# Side-chain replacements in a minibinder against an SF4 helicase domain

The target is an SF4 helicase domain-containing protein from Lachnospiraceae, possibly a single domain of it, and the binder is an 82-residue minibinder. All structures and outcomes here are model predictions, not experimental results.

Target sequence: MIFLAGSEASGKTKKAFAYGWKERKTSEDGVLLFSLQHEKKEMWKILQSMYGQEELSKIEIDDTPAIMVERMAEIIAQKAENGAISVFVIDEVPMMTSRKNFTDRKEELRYMIGLLKKCEKKERVVIVAVIPVSKYCTEMQKKKEVSTCYGEIEKPENCLVFV

Starting design: MSKTLIYFEETLPVKDVEDALEYAEEFIEKIRELLNDDDENFRVKIHQEGDIINVAIKSDDIYGVFRIDPKEKRFKFFLARD

This is the structural model for those sequences.
Amino acid sequence: MIFLAGSEASGKTKKAFAYGWKERKTSEDGVLLFSLQHEKKEMWKILQSMYGQEELSKIEIDDTPAIMVERMAEIIAQKAENGAISVFVIDEVPMMTSRKNFTDRKEELRYMIGLLKKCEKKERVVIVAVIPVSKYCTEMQKKKEVSTCYGEIEKPENCLVFV
Amino acid sequence: MSKTLIYFEETLPVKDVEDALEYAEEFIEKIRELLNDDDENFRVKIHQEGDIINVAIKSDDIYGVFRIDPKEKRFKFFLARD
């Protein structure tokens, strides 16, 4: 499972999708984007600026707000069984929730990421997961601000950072 | 780095999904007031999966997600700055 961490803007979304596009098993395979930050219509406009009609026909978008990770795993399994989708892009991980209850968000994020890693291995697909980096990161470190959702997850070993 | 501003979970005395939707709408308005935000900057989306209500909130660089489960009588919420 590959993580892409970056500051906000369409730059990280485009980069994450482009990375996932190259990770397809074959040029005939498609990508499903879980668009948790952008509405489907908005996201299609972005993708139309990147690709032609043949490429676009191989792209699916699920913009279910605050999707539960268990539901996401079900969708991944269904699409992988179909054989037409080999890559799944999640923009962004902190916008997910889960059916389970936890004492803190760090435990929930660990659970959700663990579930997706198992799903990736079982279904033999590629998951590209976007993680935000605060635009205020340097300033917040100086001010000793309270915990952040992202700051409760150590940077994953398999992570690309865009700033 | 992104920072979590608020995270909590609690028991919520909702009876069914309709009661949960009403609570969700009230809570969304409280968050709008907390963020002191105009309608055009405050975006909210509600999704129902079975009896569970999931809500995504975005305002500028602040975002949040909450879930209400009327069967478990559970409410889960977090808010973070990007």
């Amino acid at each position: 499972m590959i993580f892409l961490a970056g500051s906000e803007a369409s730059g990280k979304t485009k980069k994450a999708f482009a990375y996932g596009w190259k990770e397809r098993k074959t040029s005939e395979d498609g990508v499903l984007l879980f668009s948790l930050q952008h509405e489907k219509k908005e996201m299609w406009k972005i993708l139309q600026s990147m690709y032609g009609q043949e490429e676009l026909s191989k792209i699916e978008i699920d913009d279910t707000p605050a999707i539960m990770v268990e539901r996401m795993a079900e969708i991944i399994a269904q699409k992988a069984e179909n054989g037409a989708i080999s890559v799944f892009v999640i923009d962004e991980v902190p916008m997910m929730t889960s059916r389970k209850n936890f004492t803190d968000r760090k435990e929930e994020l660990r659970y959700m990421i663990g579930l997706l890693k198992k799903c990736e291995k079982k279904e033999r697909v590629v998951i590209v997961a976007v993680i935000p980096v605060s635009k205020y990161c340097t300033e917040m470190q100086k001010k000793k601000e309270v915990s952040t959702c992202y700051g409760e997850i150590e940077k994953p070993e398999n992570c690309l950072v865009f700033v | 780095m992104s920072k979590t501003l608020i995270y909590f979970e609690e028991t919520l005395p909702v009876k069914d999904v309709e009661d949960a939707l009403e609570y969700a709408e009230e809570f969304i308005e409280k968050i709008r007031e907390l963020l002191n935000d105009d309608d055009e900057n405050f975006r909210v989306k509600i999704h129902q999966e079975g009896d569970i209500i999931n809500v995504a909130i975005k305002s500028d660089d602040i975002y949040g997600v909450f879930r209400i489960d009327p069967k478990e009588k559970r409410f889960k919420f977090f808010l973070a700055r990007d």

The starting design lays five strands across a surface made mostly of target loops. Binder K45, H47, E49, I52 and N54 follow the target stretch from T64 to R71, while binder Y63 and V65 meet target M95. Binder Y7, E9, R67, K76 and F78 engage the target from S98 to E108.

Each mutant is built on and compared with the template, meaning the best design so far.

## 1. I52L/F78W

As a result of I52L/F78W, predicted affinity is neither gained nor lost. Leucine rests against target M68 just as isoleucine does. The larger tryptophan keeps target R105 and also reaches P94, but the added contact brings the pair no evident benefit. The starting design remains the template.

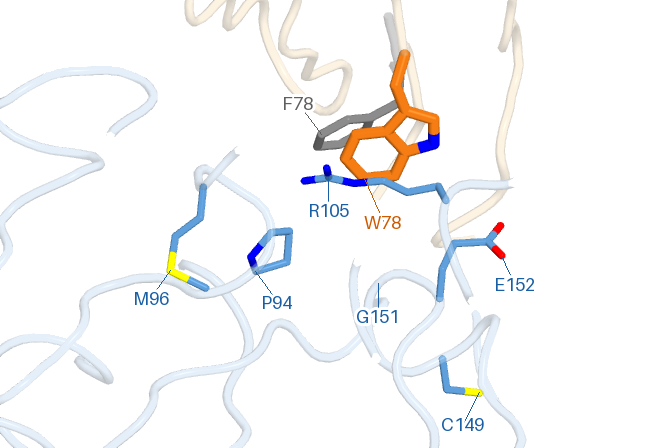
F78W near target P94 and R105, with the old side chain gray, the new one orange and target residues blue. Only one of the repeated predictions is pictured each time, with dashes for its possible hydrogen bonds; some don't hold up in repeat predictions, and the text doesn't count them.

## 2. K45R

Predicted binding under K45R is improved. On strand 2, arginine keeps the lysine's contacts with target E39 and P65 and adds a hydrogen bond to the backbone of target D63. Its longer reach and extra donors probably suit this acidic patch with its accessible carbonyls. K45R enters the template.

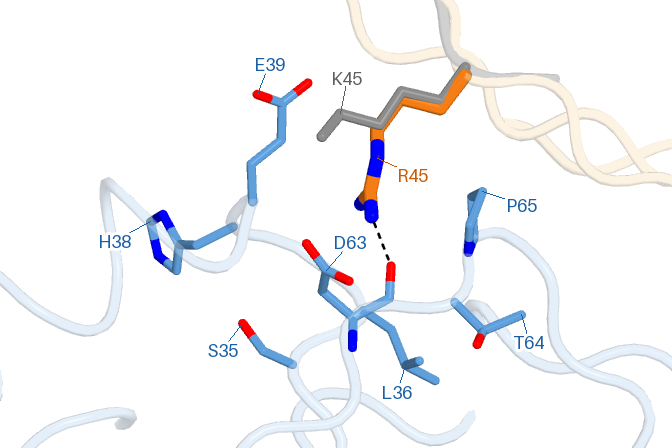
K45R beside target E39, D63 and P65.

## 3. Y63V

Under Y63V, interaction with the target is expected to be disfavoured. The strand 4 tyrosine covers target P94 and M95, whereas valine reaches only P94. Elsewhere, binder E9 loses its hydrogen bond to target F102. Valine seems too small for this hydrophobic patch, and Y63 stays.

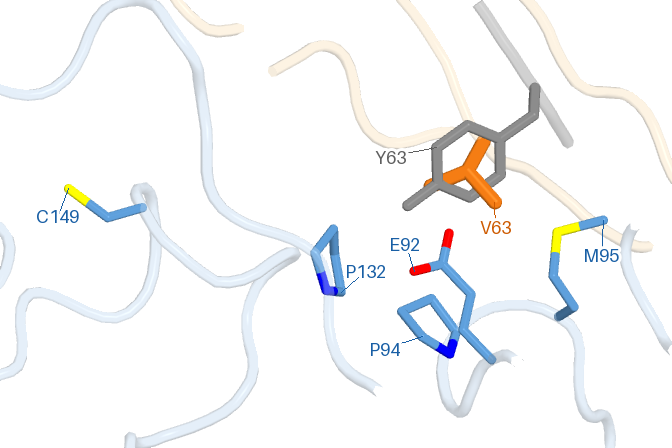
Y63V with target P94, M95 and P132.

## 4. K3E/D61T/K76S

Summary for K3E/D61T/K76S: a neutral change in predicted binding. Binder loop positions 3 and 61 have little or no target contact in either form. On strand 5, serine gives up the lysine's hydrogen bonds to the backbone of target S98 and K100 and its salt bridge with E108. The contacts do not explain why this loss is tolerated. The template is unchanged.

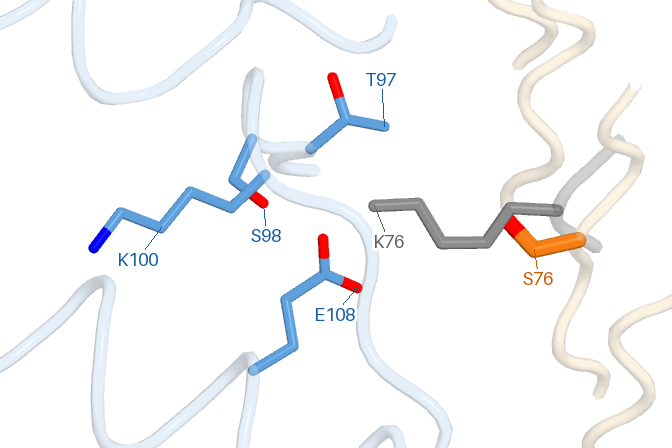
K76S facing target S98, K100 and E108.

## 5. R43E

R43E leaves computed affinity about where it was. Neither side chain holds a lasting target contact from this strand 2 position, which may be why reversing the charge matters so little. The template keeps R43.

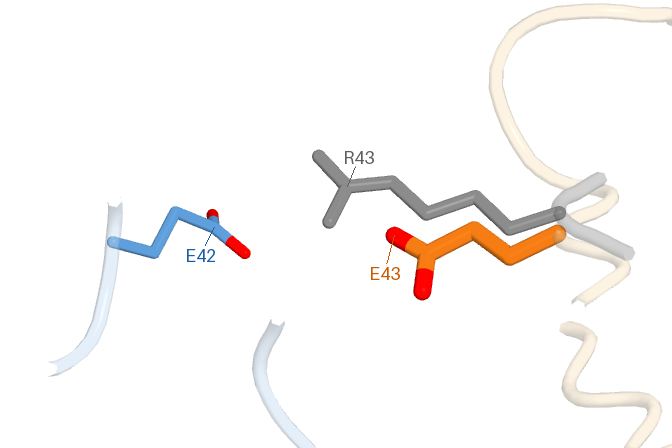
R43E and target E42.

## 6. E49R

Predicted binding under E49R is severely impaired. In the template, this strand 2 glutamate lies against target M68 and R71 and forms a salt bridge with R99. The mutant cannot be placed reliably on the target, so its contacts are unknown. Repulsion from the two target arginines is a plausible cause. E49 stays.

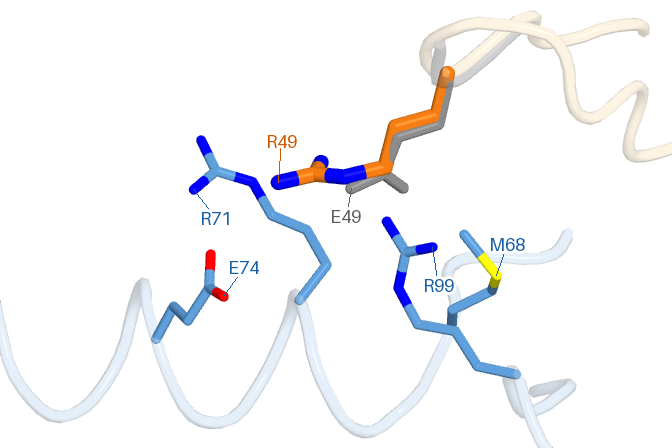
E49R, laid onto the template's pose, near target M68, R71 and R99.

## 7. E9N/V65T/A80H

Under E9N/V65T/A80H, the modelled interaction is essentially unaffected. On strand 1, asparagine hydrogen-bonds to target N101, where glutamate bonded to the F102 backbone. Threonine, similar in shape to valine, keeps target A66 and M95 from strand 4. Histidine on strand 5 only grazes target E152. None is carried forward.

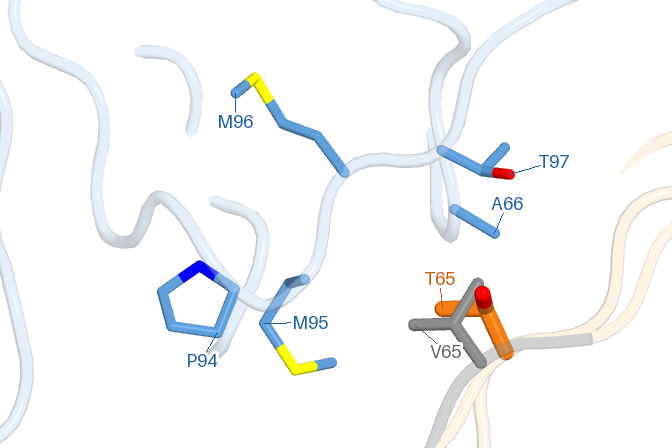
V65T beside target A66 and M95.

## 8. Y7F/A80H

Summary for Y7F/A80H: a predicted improvement. Without its hydroxyl, the strand 1 ring shifts from target D104 and R105 to F102, T103 and D104. H80 merely brushes target T148, while binder D61 and D82 gain hydrogen bonds to target Y136 and S134, respectively. A better-seated ring is a reasonable guess, but neither replacement is tested alone. Both join the template.

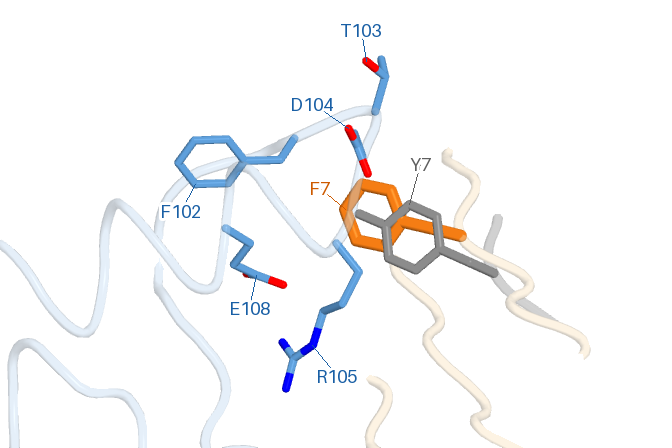
Y7F along target F102, T103, D104 and R105.

## 9. E49K

As a result of E49K, much predicted affinity is lost. The glutamate's salt bridge with target R99 and contact with M68 disappear, and lysine sits near the like charge of target R71. Binder R67 also loses its hydrogen bonds to the backbone of target S98 and R99. Together with E49R, this suggests that the site rejects positive charge. E49 is retained.

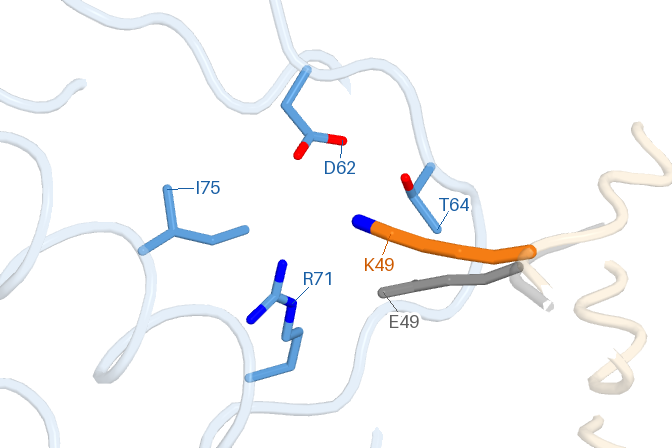
E49K near target T64 and R71, with the old binder laid onto the new pose.

## 10. R45F

Modelled binding under R45F is strongly impaired. Phenylalanine touches target Q37 and P65, but cannot supply the backbone hydrogen bond or salt bridge that arginine makes with target D63. As with K45R, polar contacts appear to matter here more than bulk alone. R45 stays.

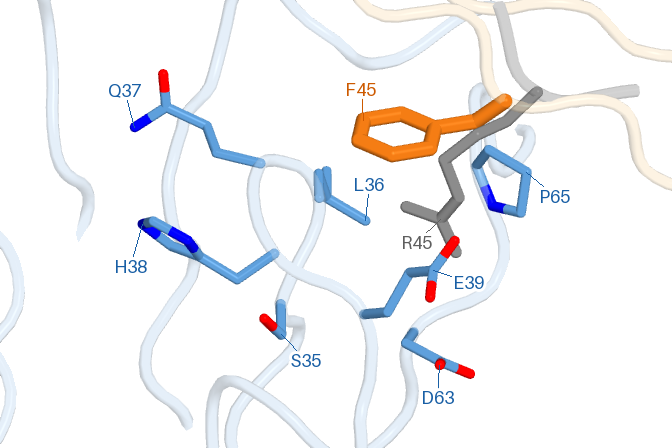
R45F among target Q37, E39, D63 and P65.

## 11. L5I/F7E/N54F

Under L5I/F7E/N54F, interaction is predicted to be disfavoured. I5 on strand 1 picks up target E152. E7 loses the ring's contacts with target F102 and T103, keeping only D104, another acid. On strand 3, F54 meets target M68 in place of A66. Either the lost ring at 7 or the added bulk at 54 could be responsible, but the effects cannot be separated. All three are dropped.

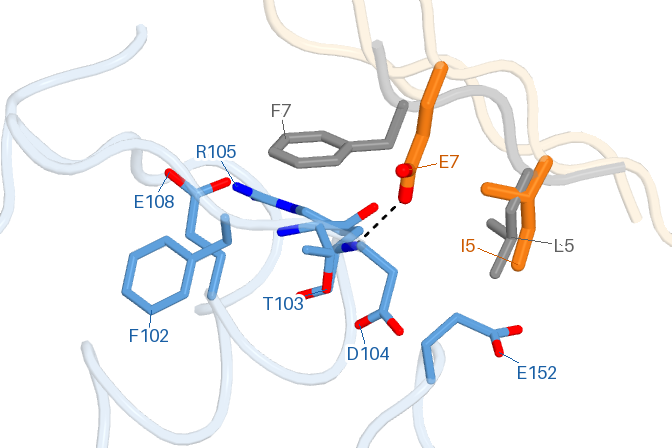
F7E and L5I with target F102, T103, D104 and E152.

## 12. N54L

Summary for N54L: an improvement in computed binding. Leucine keeps the asparagine's contact with target A66, while binder I52 and R67 now reach target M68 and binder V65 reaches target T97. A medium-sized nonpolar side chain probably lets the sheet settle onto this hydrophobic stretch, even though binder E49 loses its salt bridge with target R99. N54L enters the template.

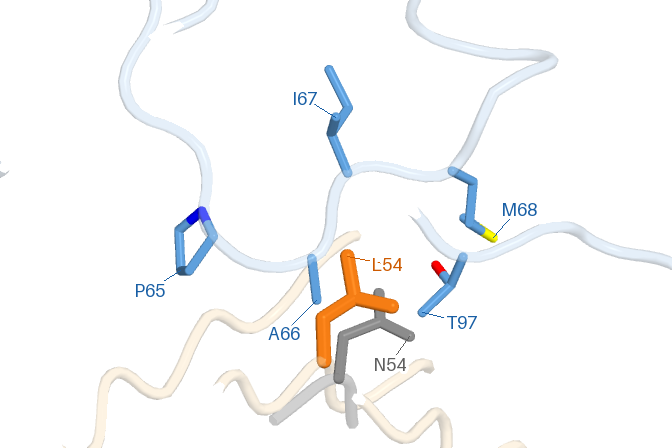
N54L near target P65, A66 and M68.

## 13. R67K

With R67K, predicted affinity is neither gained nor lost. The strand 4 arginine lies against target M68 and hydrogen-bonds to N101 and the backbone of S98 and R99. Lysine only skims these residues, so the contacts do not account for the even result. The template keeps R67.

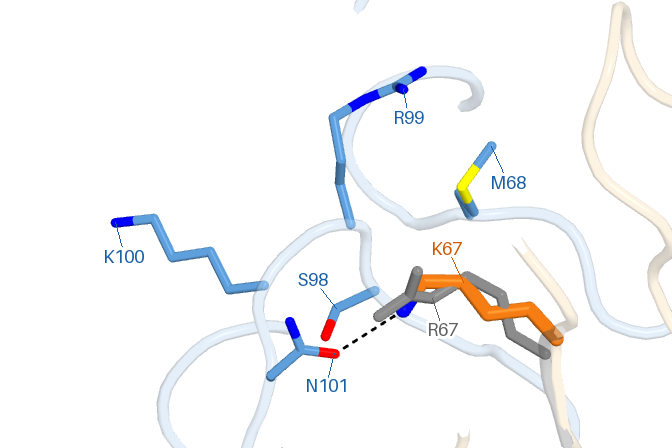
R67K facing target S98, R99 and N101.

## 14. V65T

Predicted binding under V65T is preserved. Threonine holds target A66 and M95 and lets go of T97, which gains a hydrogen bond from binder K76. As in mutant 7, either small branched side chain seems to fit. V65 stays.

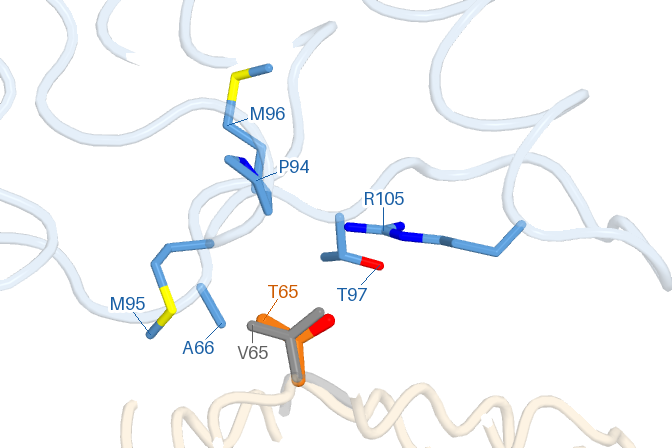
V65T with target A66, M95 and T97.

## 15. K3P/L5T/R67K

Under K3P/L5T/R67K, interaction is expected to be favoured. Two positions without stable contacts now engage: P3 rests on target Y136 and M140, and T5 hydrogen-bonds to target E152, whose carboxylate suits a hydroxyl donor. K67 retains only the bond to the backbone of target S98. Since R67K alone is neutral on this template, the gain probably involves K3P, L5T or both. All three are carried forward.

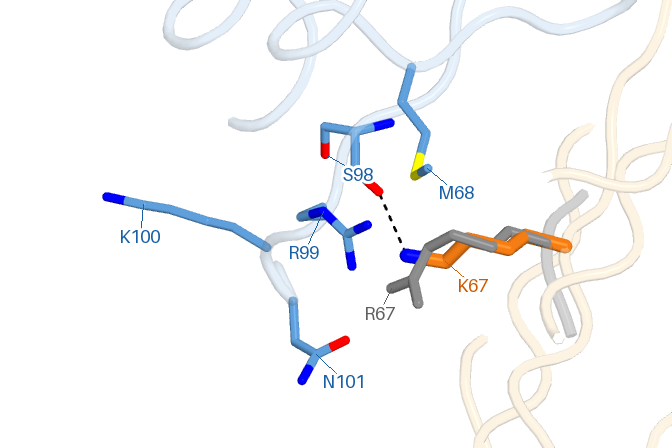
R67K near target M68, S98 and R99.

## 16. E9D

Summary for E9D: a predicted improvement. In this template the glutamate makes only glancing contact with target N101 and F102. Aspartate sits against N101 and restores the hydrogen bond to the F102 backbone lost in mutant 8, while binder K76 regains close contact with target E108. The shorter, less flexible side chain may place its carboxylate more precisely. E9D joins the template.

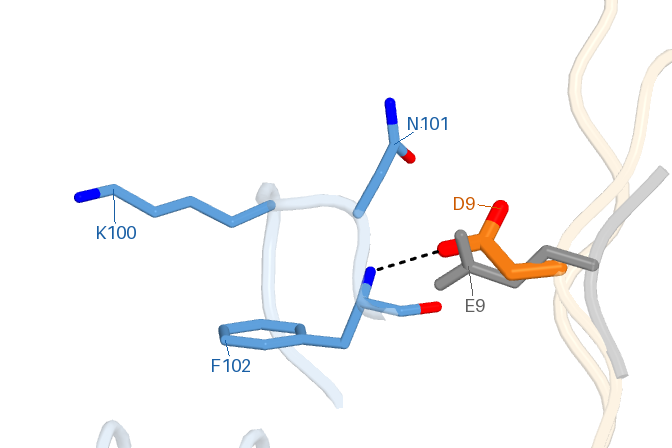
E9D beside target N101 and F102.

## 17. R43K

R43K brings no appreciable change in modelled affinity. Binder R43 now forms a salt bridge with target E42, and lysine, with the same charge, reproduces it. The template keeps R43.

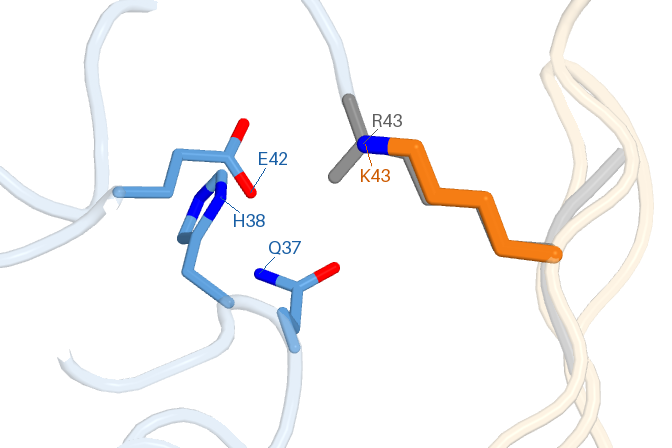
R43K with target Q37, H38 and E42.

## The final design

The best design overall is mutant 16, which carries K3P/L5T/Y7F/E9D/K45R/N54L/R67K/A80H. Its predicted binding is far better than that of the starting design, and its interface is modelled with confidence.

Final sequence: MSPTTIFFDETLPVKDVEDALEYAEEFIEKIRELLNDDDENFRVRIHQEGDIILVAIKSDDIYGVFKIDPKEKRFKFFLHRD

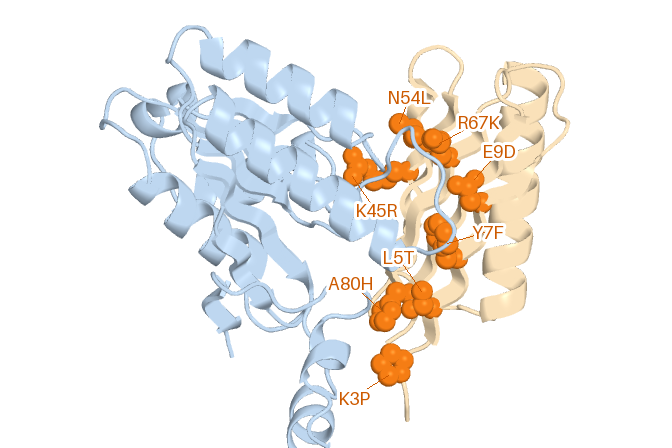
The final complex, with the target pale blue, the binder pale orange and side chains that differ from the start as orange spheres.

## What this target wants from a binder

The predictions favour a sheet with a nonpolar centre and well-matched polar residues around it. In the centre, they prefer leucine to asparagine at binder position 54, against target A66, and tyrosine to valine at position 63, over target P94 and M95. Position 65 accepts valine or threonine.

The sharpest preferences concern two charges on strand 2. Binder position 45 does best as arginine, bonding to target D63, and position 49 as glutamate, near target R71 and R99. On strand 1, aspartate at 9 is favoured for the backbone of target F102. Phenylalanine at 7, threonine at 5 and proline at 3 also make contacts in improved designs, though their support comes only from combined replacements. Binder positions 43, 67 and 76 tolerate the changes tried, despite their polar contacts in the final model.

For predicted binding, the changes most worth avoiding are a positive charge at 49 and a nonpolar ring at 45, followed by a small side chain at 63. An acid at 7 and a bulky ring at 54 are also suspect, although neither is tested alone.